# Editing a minibinder against a DUF4251 domain-containing protein

The starting design was a 66-residue minibinder of four helices, set against the strands and neighbouring loops of a DUF4251 domain-containing protein from Bacteroidaceae. All structures and binding outcomes described here were computed, not measured.

Target sequence: MKTNKLILLGLICLTVAMPTTAQNRNEKKARTERAVKEAIAAKQYKINVDRMQPMRGGSRNLTTNYTLEIRNDSVFSYLPYFGVAYNAPYGGGKSLNFNASITGYTTRALKKGKIQIDFKTRSDEDNYEYRLTIFPDGSTSIHVQPMNKQSISFTGEMDTEK

Starting design: EDLEEKIKFYMDDDDVEVALRFVRKLKKSKNKEDKQKILEDFREKFKGKDGSRLVYSLLYKYFIEQ

The predicted pose of the binder on its target:
């Protein structure tokens, strides 16, 4: 068996003409997709958020390191809030800054390997419904519906580096 | 960055052709106000669709924040 494997390895070396860059990219993609699935299954993941989308006013780049993290039955929310009904405050806020227990956590598999996650939580200020749509590459849409304010959305990507 | 590949990745298959028409409109637009209007139309057209928020973010970054 070892002799056959050595011969096969030699033939593979002779026939490999593929660009190393393309092979490395495919392997990184596969590692990322596995890490995303594993983090969701473990119910332990963090989203690095880089853009927000209020109901009105377009999309805005966020320069502060905003995040949303799930650890089992807890959420660690560090996100700004801007309401469309009032002129949105600029800069990072503490309107969605809280750590709390979560309830109603559900996971659904969608088309194209997407995973939708819904949960409820509360802070001293309001009650919230969160919906995450997580793509195989870790790209994530976050939709937050406060009970007493207009909704807001964010985009970012899951932290898969450990 | 290949916007078409990203749209095919994030959008449902039934929505891809319509989304690509928005990209063509954005490419033909001459000023920021027209681009913002087209992007607002995109957001409304795909309201509630999976992936549309990620595509909106990409298009806004690409066409408004050049």
């Amino acid at each position: 068996m070892k002799t056959n494997k050595l011969i096969l390895l030699g033939l593979i070396c002779l026939t490999v003409a593929m660009p190393t860059t393309a092979q490395n990219r495919n392997e990184k993609k596969a590692r990322t997709e596995r890490a995303v699935k594993e983090a969701i299954a473990a119910k332990q993941y963090k989203i690095n958020v880089d853009r927000m989308q209020p109901m009105r006013g377009g999309s805005r780049n966020l320069t502060t390191n905003y995040t949303l993290e799930i650890r089992n039955d807890s959420v660690f929310s560090y996100l700004p809030y801007f309401g469309v009904a009032y002129n949105a405050p600029y800069g990072g806020g503490k309107s969605l800054n809280f750590n709390a227990s979560i309830t109603g956590y559900t996971t659904r598999a969608l088309k194209k390997g997407k995973i939708q996650i819904d949960f409820k939580t509360r802070s001293d200020e309001d009650n919230y419904e969160y919906r995450l749509t997580i793509f195989p590459d870790g790209s994530t849409s976050i939709h937050v519906q406060p009970m007493n304010k207009q909704s807001i959305s964010f985009t970012g990507e899951m932290d898969t580096e450990k | 960055e290949d916007l078409e590949e990203k749209i095919k990745f994030y959008m449902d298959d039934d929505d891809v052709e319509v989304a690509l028409r928005f990209v063509r409109k954005l490419k033909k637009s001459k000023n920021k106000e027209d681009k913002q209007k087209i992007l607002e139309d995109f957001r409304e057209k795909f309201k509630g669709k999976d992936g549309s928020r990620l595509v909106y973010s990409l298009l806004y970054k690409y066409f408004i924040e050049q």

Binder helix 4 lay across the target, presenting R53, L54, Y56, S57 and Y60. From helix 1, F9 and Y10 rested against target F135, while R43 in helix 3 hydrogen-bonded to the backbone of a target loop. Acidic binder residues supplied salt bridges: D12 and D50 to target K114, D13 to target K112, and E65 to target R51.

Each design was made from the best one so far, called the reference, and compared with it. Edits were carried forward only when they improved the prediction.

## S57L

Binder S57, in helix 4, hydrogen-bonded to target Q53 and T155 and sat against the latter. The predicted consequence of a leucine there was a large loss of binding. The binder could no longer be placed confidently on the target, suggesting that this polar site had no room for a bulky, branched side chain.

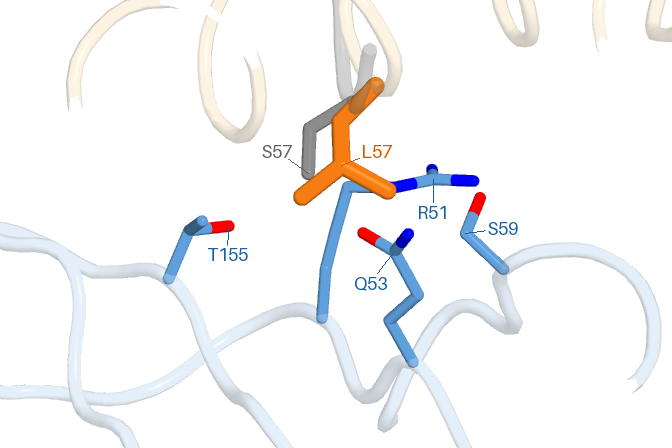
S57L, with the old side chain in gray, the new one in orange, and target R51, Q53, S59 and T155 in blue. Only one of the repeated predictions is pictured each time, with dashes for its possible hydrogen bonds; the description keeps to bonds found in a majority of the models.

## Y56T

Binder Y56, in helix 4, lay against target Q53, G58 and S59. Once threonine was introduced, the predicted interaction persisted at about the same strength. T56 touched only target Q53, so the ring's reach to the loop appeared dispensable.

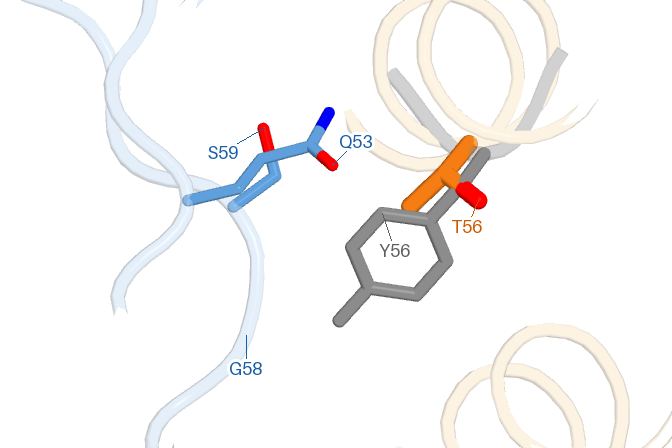
Y56T beside target Q53, G58 and S59.

## Y60F

One helical turn along, binder Y60 rested on target G58 and S59. Predicted binding strength for the phenylalanine design seemed level with the reference. F60 kept both contacts, implying that the hydroxyl contributed little.

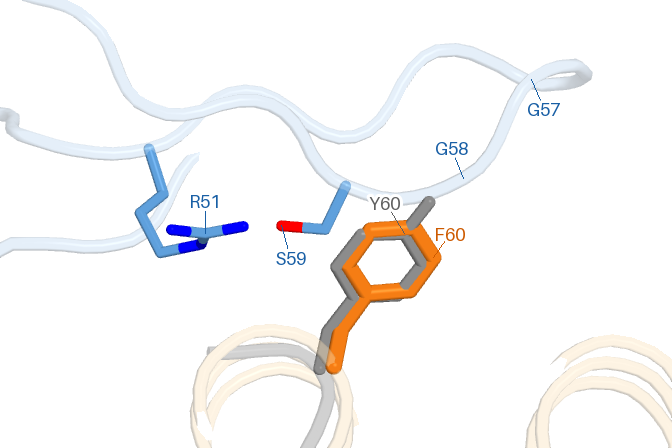
Y60F with target R51, G57, G58 and S59.

## S57K

This edit put lysine in place of the binder serine that bonded to target Q53 and T155. Engineered into the reference, it loosened modelled binding. K57 formed a salt bridge with the target's D50 and leaned on target R51, but binder R43 lost its backbone hydrogen bonds and binder F9 left target F135. Accommodating the long side chain probably shifted the binder, at a cost the new salt bridge could not repay.

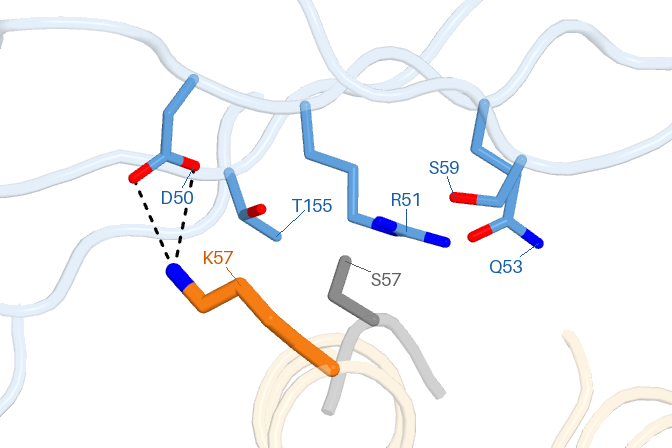
S57K among target D50, R51, Q53 and T155.

## R53L

Binder R53, in helix 4, touched target S141 and H143 and hydrogen-bonded to H143 and S153, with a backbone bond to target Q53. With leucine in its place, affinity was expected to stay put. L53 lost the hydrogen bonds but settled against target Q53, S141, S153 and T155, and this packing may have compensated.

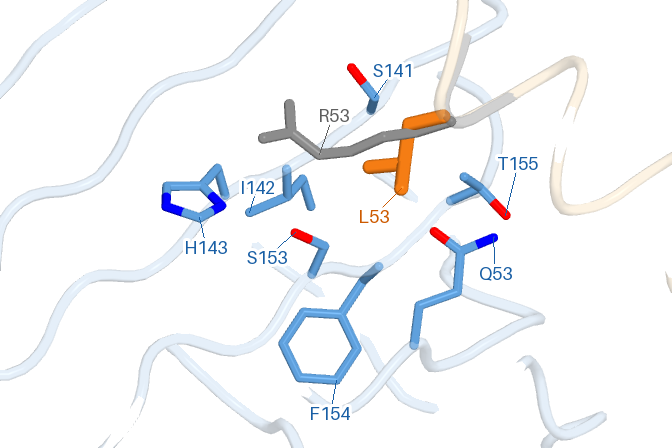
R53L with target Q53, S141, H143, S153 and T155.

## K8E and D12L

The binder was changed at K8 in helix 1, whose backbone bonded to target K112, and at the loop residue D12, which paired with target K114. What followed for predicted binding was impairment. E8 kept the backbone bond, while L12 exchanged the salt bridge for contact with target K111. Removing an acid beside these lysines was a plausible cause, although neither edit was tested alone.

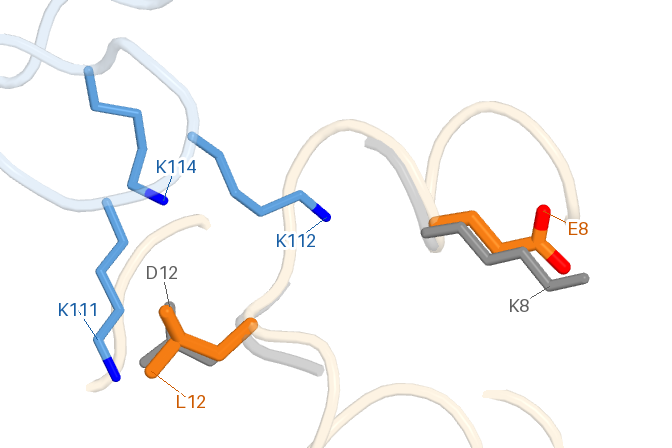
K8E and D12L near target K111, K112 and K114.

## F9Y and L39I

Binder F9, in helix 1, lay against target F135 and D137, whereas L39, in helix 3, had no lasting target contact. The computed consequence of the two edits was a gain in binding, and both entered the new reference. Y9 kept the ring's packing and added hydrogen bonds to the side chain and backbone of target D137. I39 remained out of contact. The added hydroxyl was therefore the likelier explanation, but an effect of I39 within the binder could not be excluded.

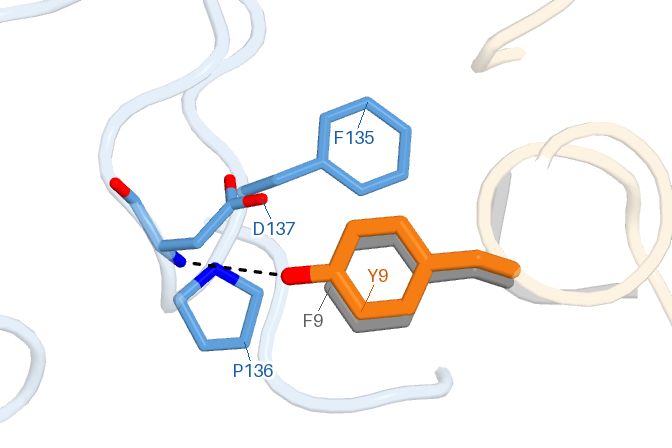
F9Y beside target F135, P136 and D137.

## R43Q and Y60F

Binder R43 reached from helix 3 to the backbone of target P54 and M55, and binder Y60 covered target G58 and S59. Once both edits were introduced, the modelled interaction weakened. F60 held its contacts, but Q43 made no stable ones. Binder S57 also lost its bond to target Q53, and binder K61 its contact with target R51. Since Y60F alone had been neutral earlier, suspicion fell on glutamine, probably too short to replace arginine as a donor to the backbone carbonyls.

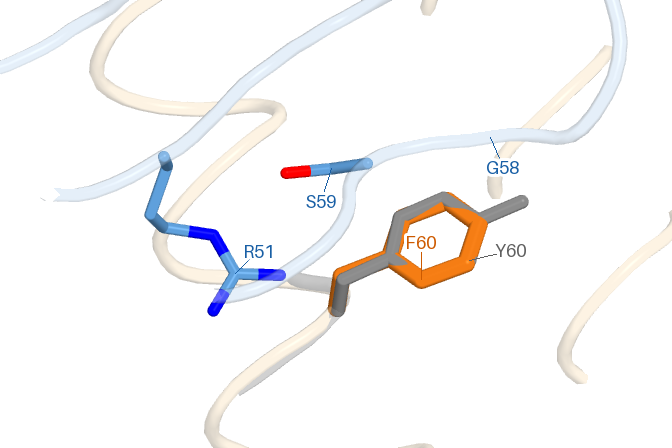
Y60F near target R51, G58 and S59.

## Y10G

Binder Y10, in helix 1, sat against target F135 and S139 and hydrogen-bonded to the serine. Predicted binding for the glycine design was far weaker than for the reference. G10 made a backbone bond to target K114, and other polar contacts appeared nearby, but binder Y9 left target F135 and binder D12 lost its salt bridge. The ring probably positioned this whole region, and glycine may also have destabilized the helix.

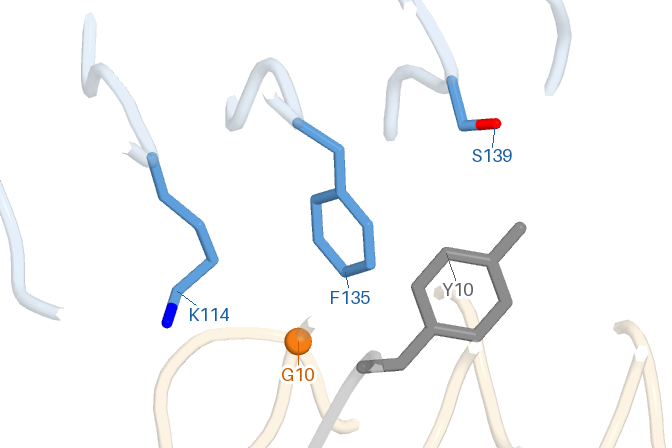
Y10G with target K114, F135 and S139.

## M11W and Y60H

The binder's loop residue M11 made a backbone bond to target K112, while binder Y60 lay on target G58 and S59. Built into the reference, the edits greatly loosened predicted binding. W11 kept the backbone bond, and H60 touched only S59. Binder D12, D13 and D50 all lost their original salt bridges, with D12 turning to target K111. Tryptophan may have distorted the loop facing the lysines, though the histidine's share could not be separated.

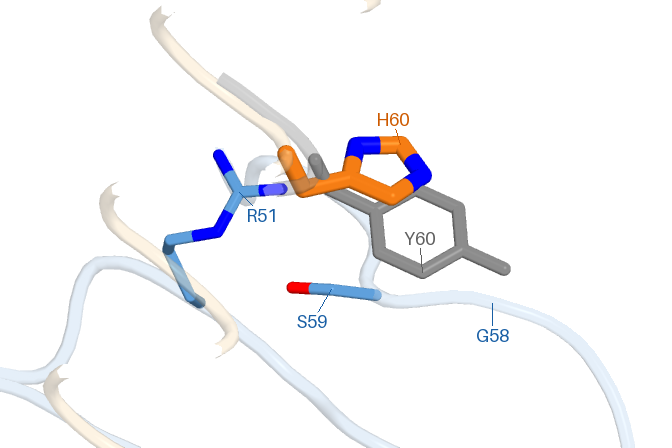
Y60H beside target R51, G58 and S59.

## D50P

Binder D50, in the loop before helix 4, lay against target K114 and formed a salt bridge with it. With proline there, affinity was expected to remain about the same. P50 instead touched target L110 and T133, so nonpolar contact may have offset the lost charge pair.

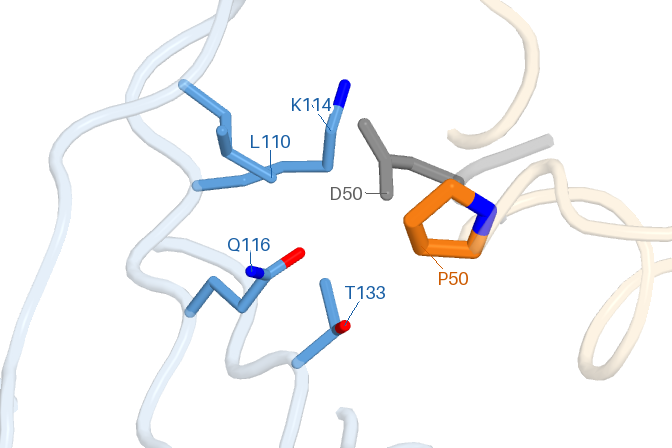
D50P among target L110, K114, Q116 and T133.

## D12G and G51P

Two binder loop residues were changed: D12, a partner of target K114, and G51, which only grazed target F135. A severe impairment of predicted binding followed. G12 had no lasting contact, and P51 merely brushed target K114 and F135. Binder D50 also let go of K114, leaving that lysine without either acidic partner, and binder R53 left target S141. Lost charge pairing and altered loop shape could both have contributed.

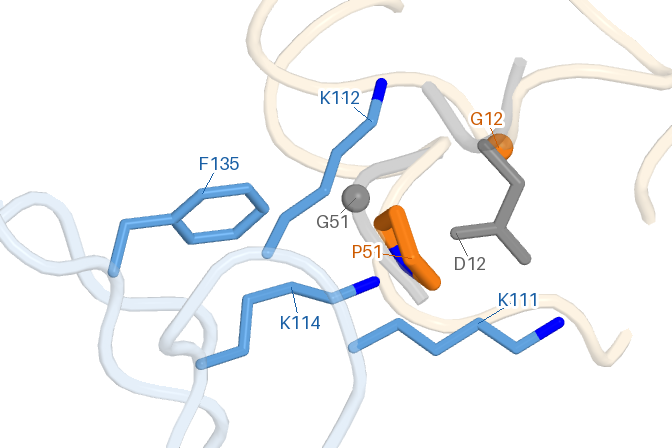
D12G and G51P with target K111, K112, K114 and F135.

## D50L

Leucine replaced the binder aspartate that met target K114 from the loop before helix 4. The predicted result for complex formation was a loss. L50 touched only target L110, while binder L54 lost contact with target T140 and binder K61 with target R51. Unlike proline, leucine did not engage target T133, and it apparently recovered too little to replace the salt bridge.

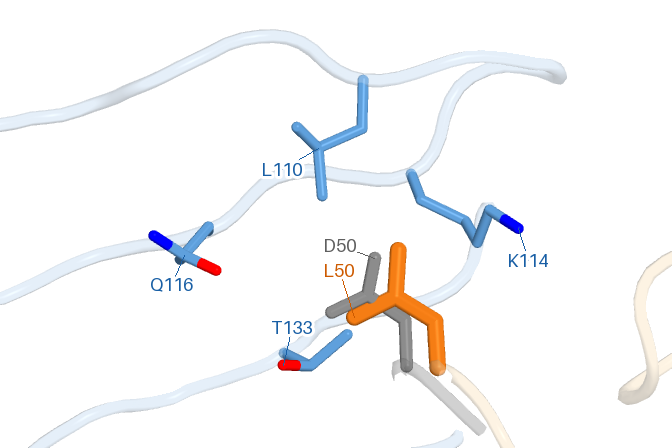
D50L among target L110, K114, Q116 and T133.

## R53E

This edit reversed the charge of binder R53, whose side chain met target S141, H143 and S153. Once glutamate was introduced, the predicted interaction strengthened, and the design became the reference. E53 kept the backbone bond to target Q53, hydrogen-bonded through its side chain to Q53 and S153, and nestled against S153. Binder L54 gained contact with target S141, although binder S57 lost its side-chain hydrogen bonds. A shorter hydrogen-bond acceptor seemed to suit these polar strands and may have let helix 4 sit more snugly.

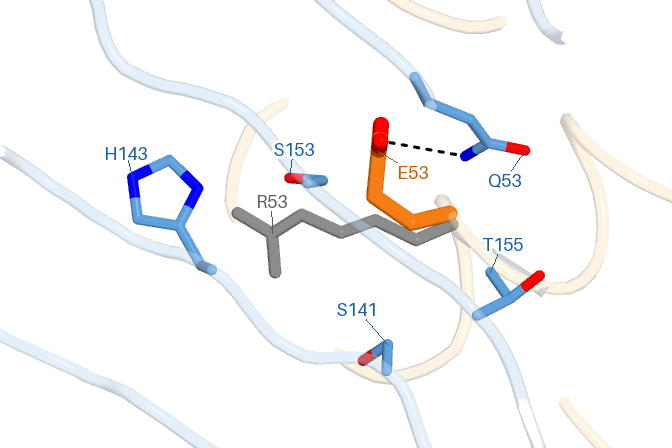
R53E with target Q53, S141, H143, S153 and T155.

## E17P and L54M

Binder E17, in helix 2, made no stable target contact, whereas L54, in helix 4, lay among target F135, S139, T140, S141 and T155. Computed binding with both edits seemed level with the reference. P17 stayed out of contact, and M54 retained F135, S141 and T155. Another hydrophobic side chain of similar size apparently filled the site adequately.

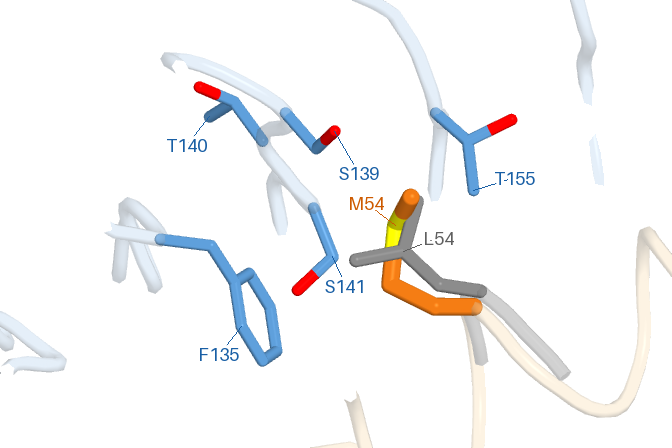
L54M against target F135, S139, T140, S141 and T155.

## S57A

In this reference, binder S57 made only a backbone hydrogen bond to target Q53. Engineered into that position, alanine preserved predicted binding. A57 lightly brushed target R51, Q53, S59 and T155. Taken with the leucine and lysine designs, this suggested that small size mattered more than the hydroxyl, at least with binder E53 present.

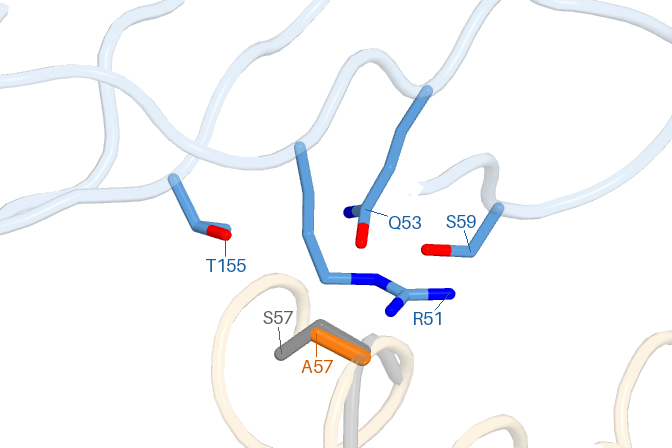
S57A near target R51, Q53, S59 and T155.

## D50H

Binder D50 still paired with target K114. With histidine in its place, affinity was predicted to hold steady. H50 touched target L110, K114 and T133 and hydrogen-bonded to Q116. As with proline, broader contact that included T133 seemed to make up for the salt bridge without improving on it.

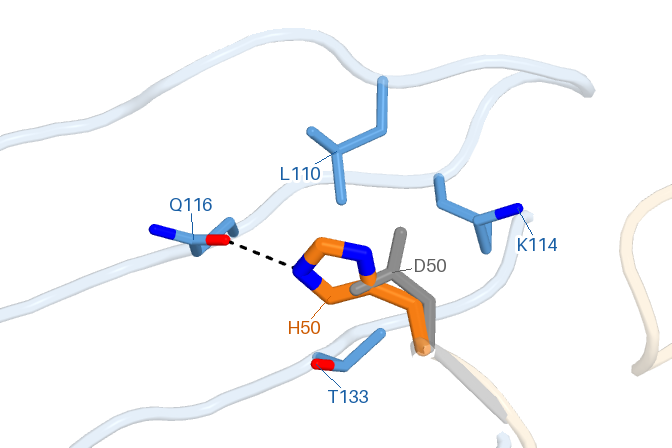
D50H among target L110, K114, Q116 and T133.

## D14Y and E53S

The binder was changed at D14, a helix 2 residue without lasting target contact, and at E53, which bonded to target Q53 and S153. What followed was weaker modelled binding. Y14 stayed out of contact, and S53 kept only the backbone bond. Binder S57 regained its hydrogen bonds, but binder L54 left target S141. Serine was probably too short to do glutamate's work, though D14Y may have contributed.

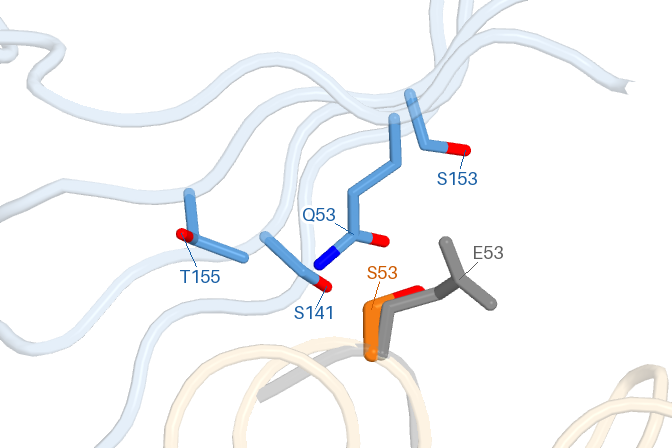
E53S with target Q53, S141, S153 and T155.

## R43V and E53L

Binder R43 now bonded to the backbone of target Q53 and P54, and binder E53 to target Q53 and S153. The predicted consequence of making both hydrophobic was a loss of binding. V43 had no stable contact. L53 kept the backbone bond and lay against target S141 and S153. Both positions had given up side-chain hydrogen bonds, and earlier designs suggested that either change could have been costly.

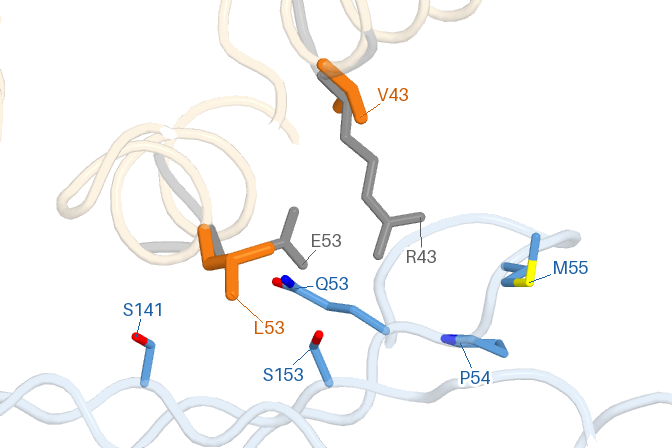
R43V and E53L near target Q53, P54, M55, S141 and S153.

## F9Y, L39I and R53E together

The best design carried F9Y, L39I and R53E. It was predicted to bind far better than the starting design, and its interface was modelled with confidence.

Final design: EDLEEKIKYYMDDDDVEVALRFVRKLKKSKNKEDKQKIIEDFREKFKGKDGSELVYSLLYKYFIEQ

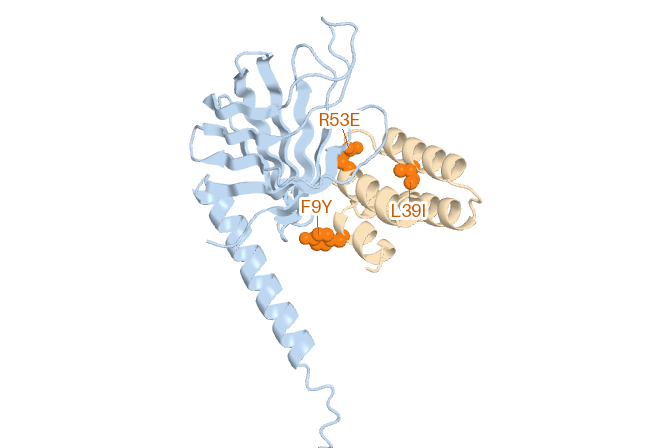
The whole final complex, with the target in pale blue, the binder in pale orange, and the side chains changed by F9Y, L39I and R53E as orange spheres.

## What the predictions favored

Around target F135, the predictions favored aromatic rings that could also hydrogen-bond: binder Y9 toward target D137 and binder Y10 toward target S139. Along binder helix 4, they favored glutamate at 53 for target Q53 and S153, a hydrophobic leucine or methionine at 54, and a small serine or alanine at 57. Binder positions 56 and 60 were more forgiving, accepting threonine and phenylalanine respectively.

The target's loops appeared to call for arginine at binder position 43 to reach their backbone, and for acidic residues, particularly binder D12, opposite the lysines, although both inferences came from paired edits. Binder position 50 accepted aspartate, proline or histidine, but leucine lowered predicted binding.

The clearest things to avoid were a large side chain at binder position 57 and removal of the ring at 10. Paired edits that broke the salt bridges to target K114 were also consistently disfavored.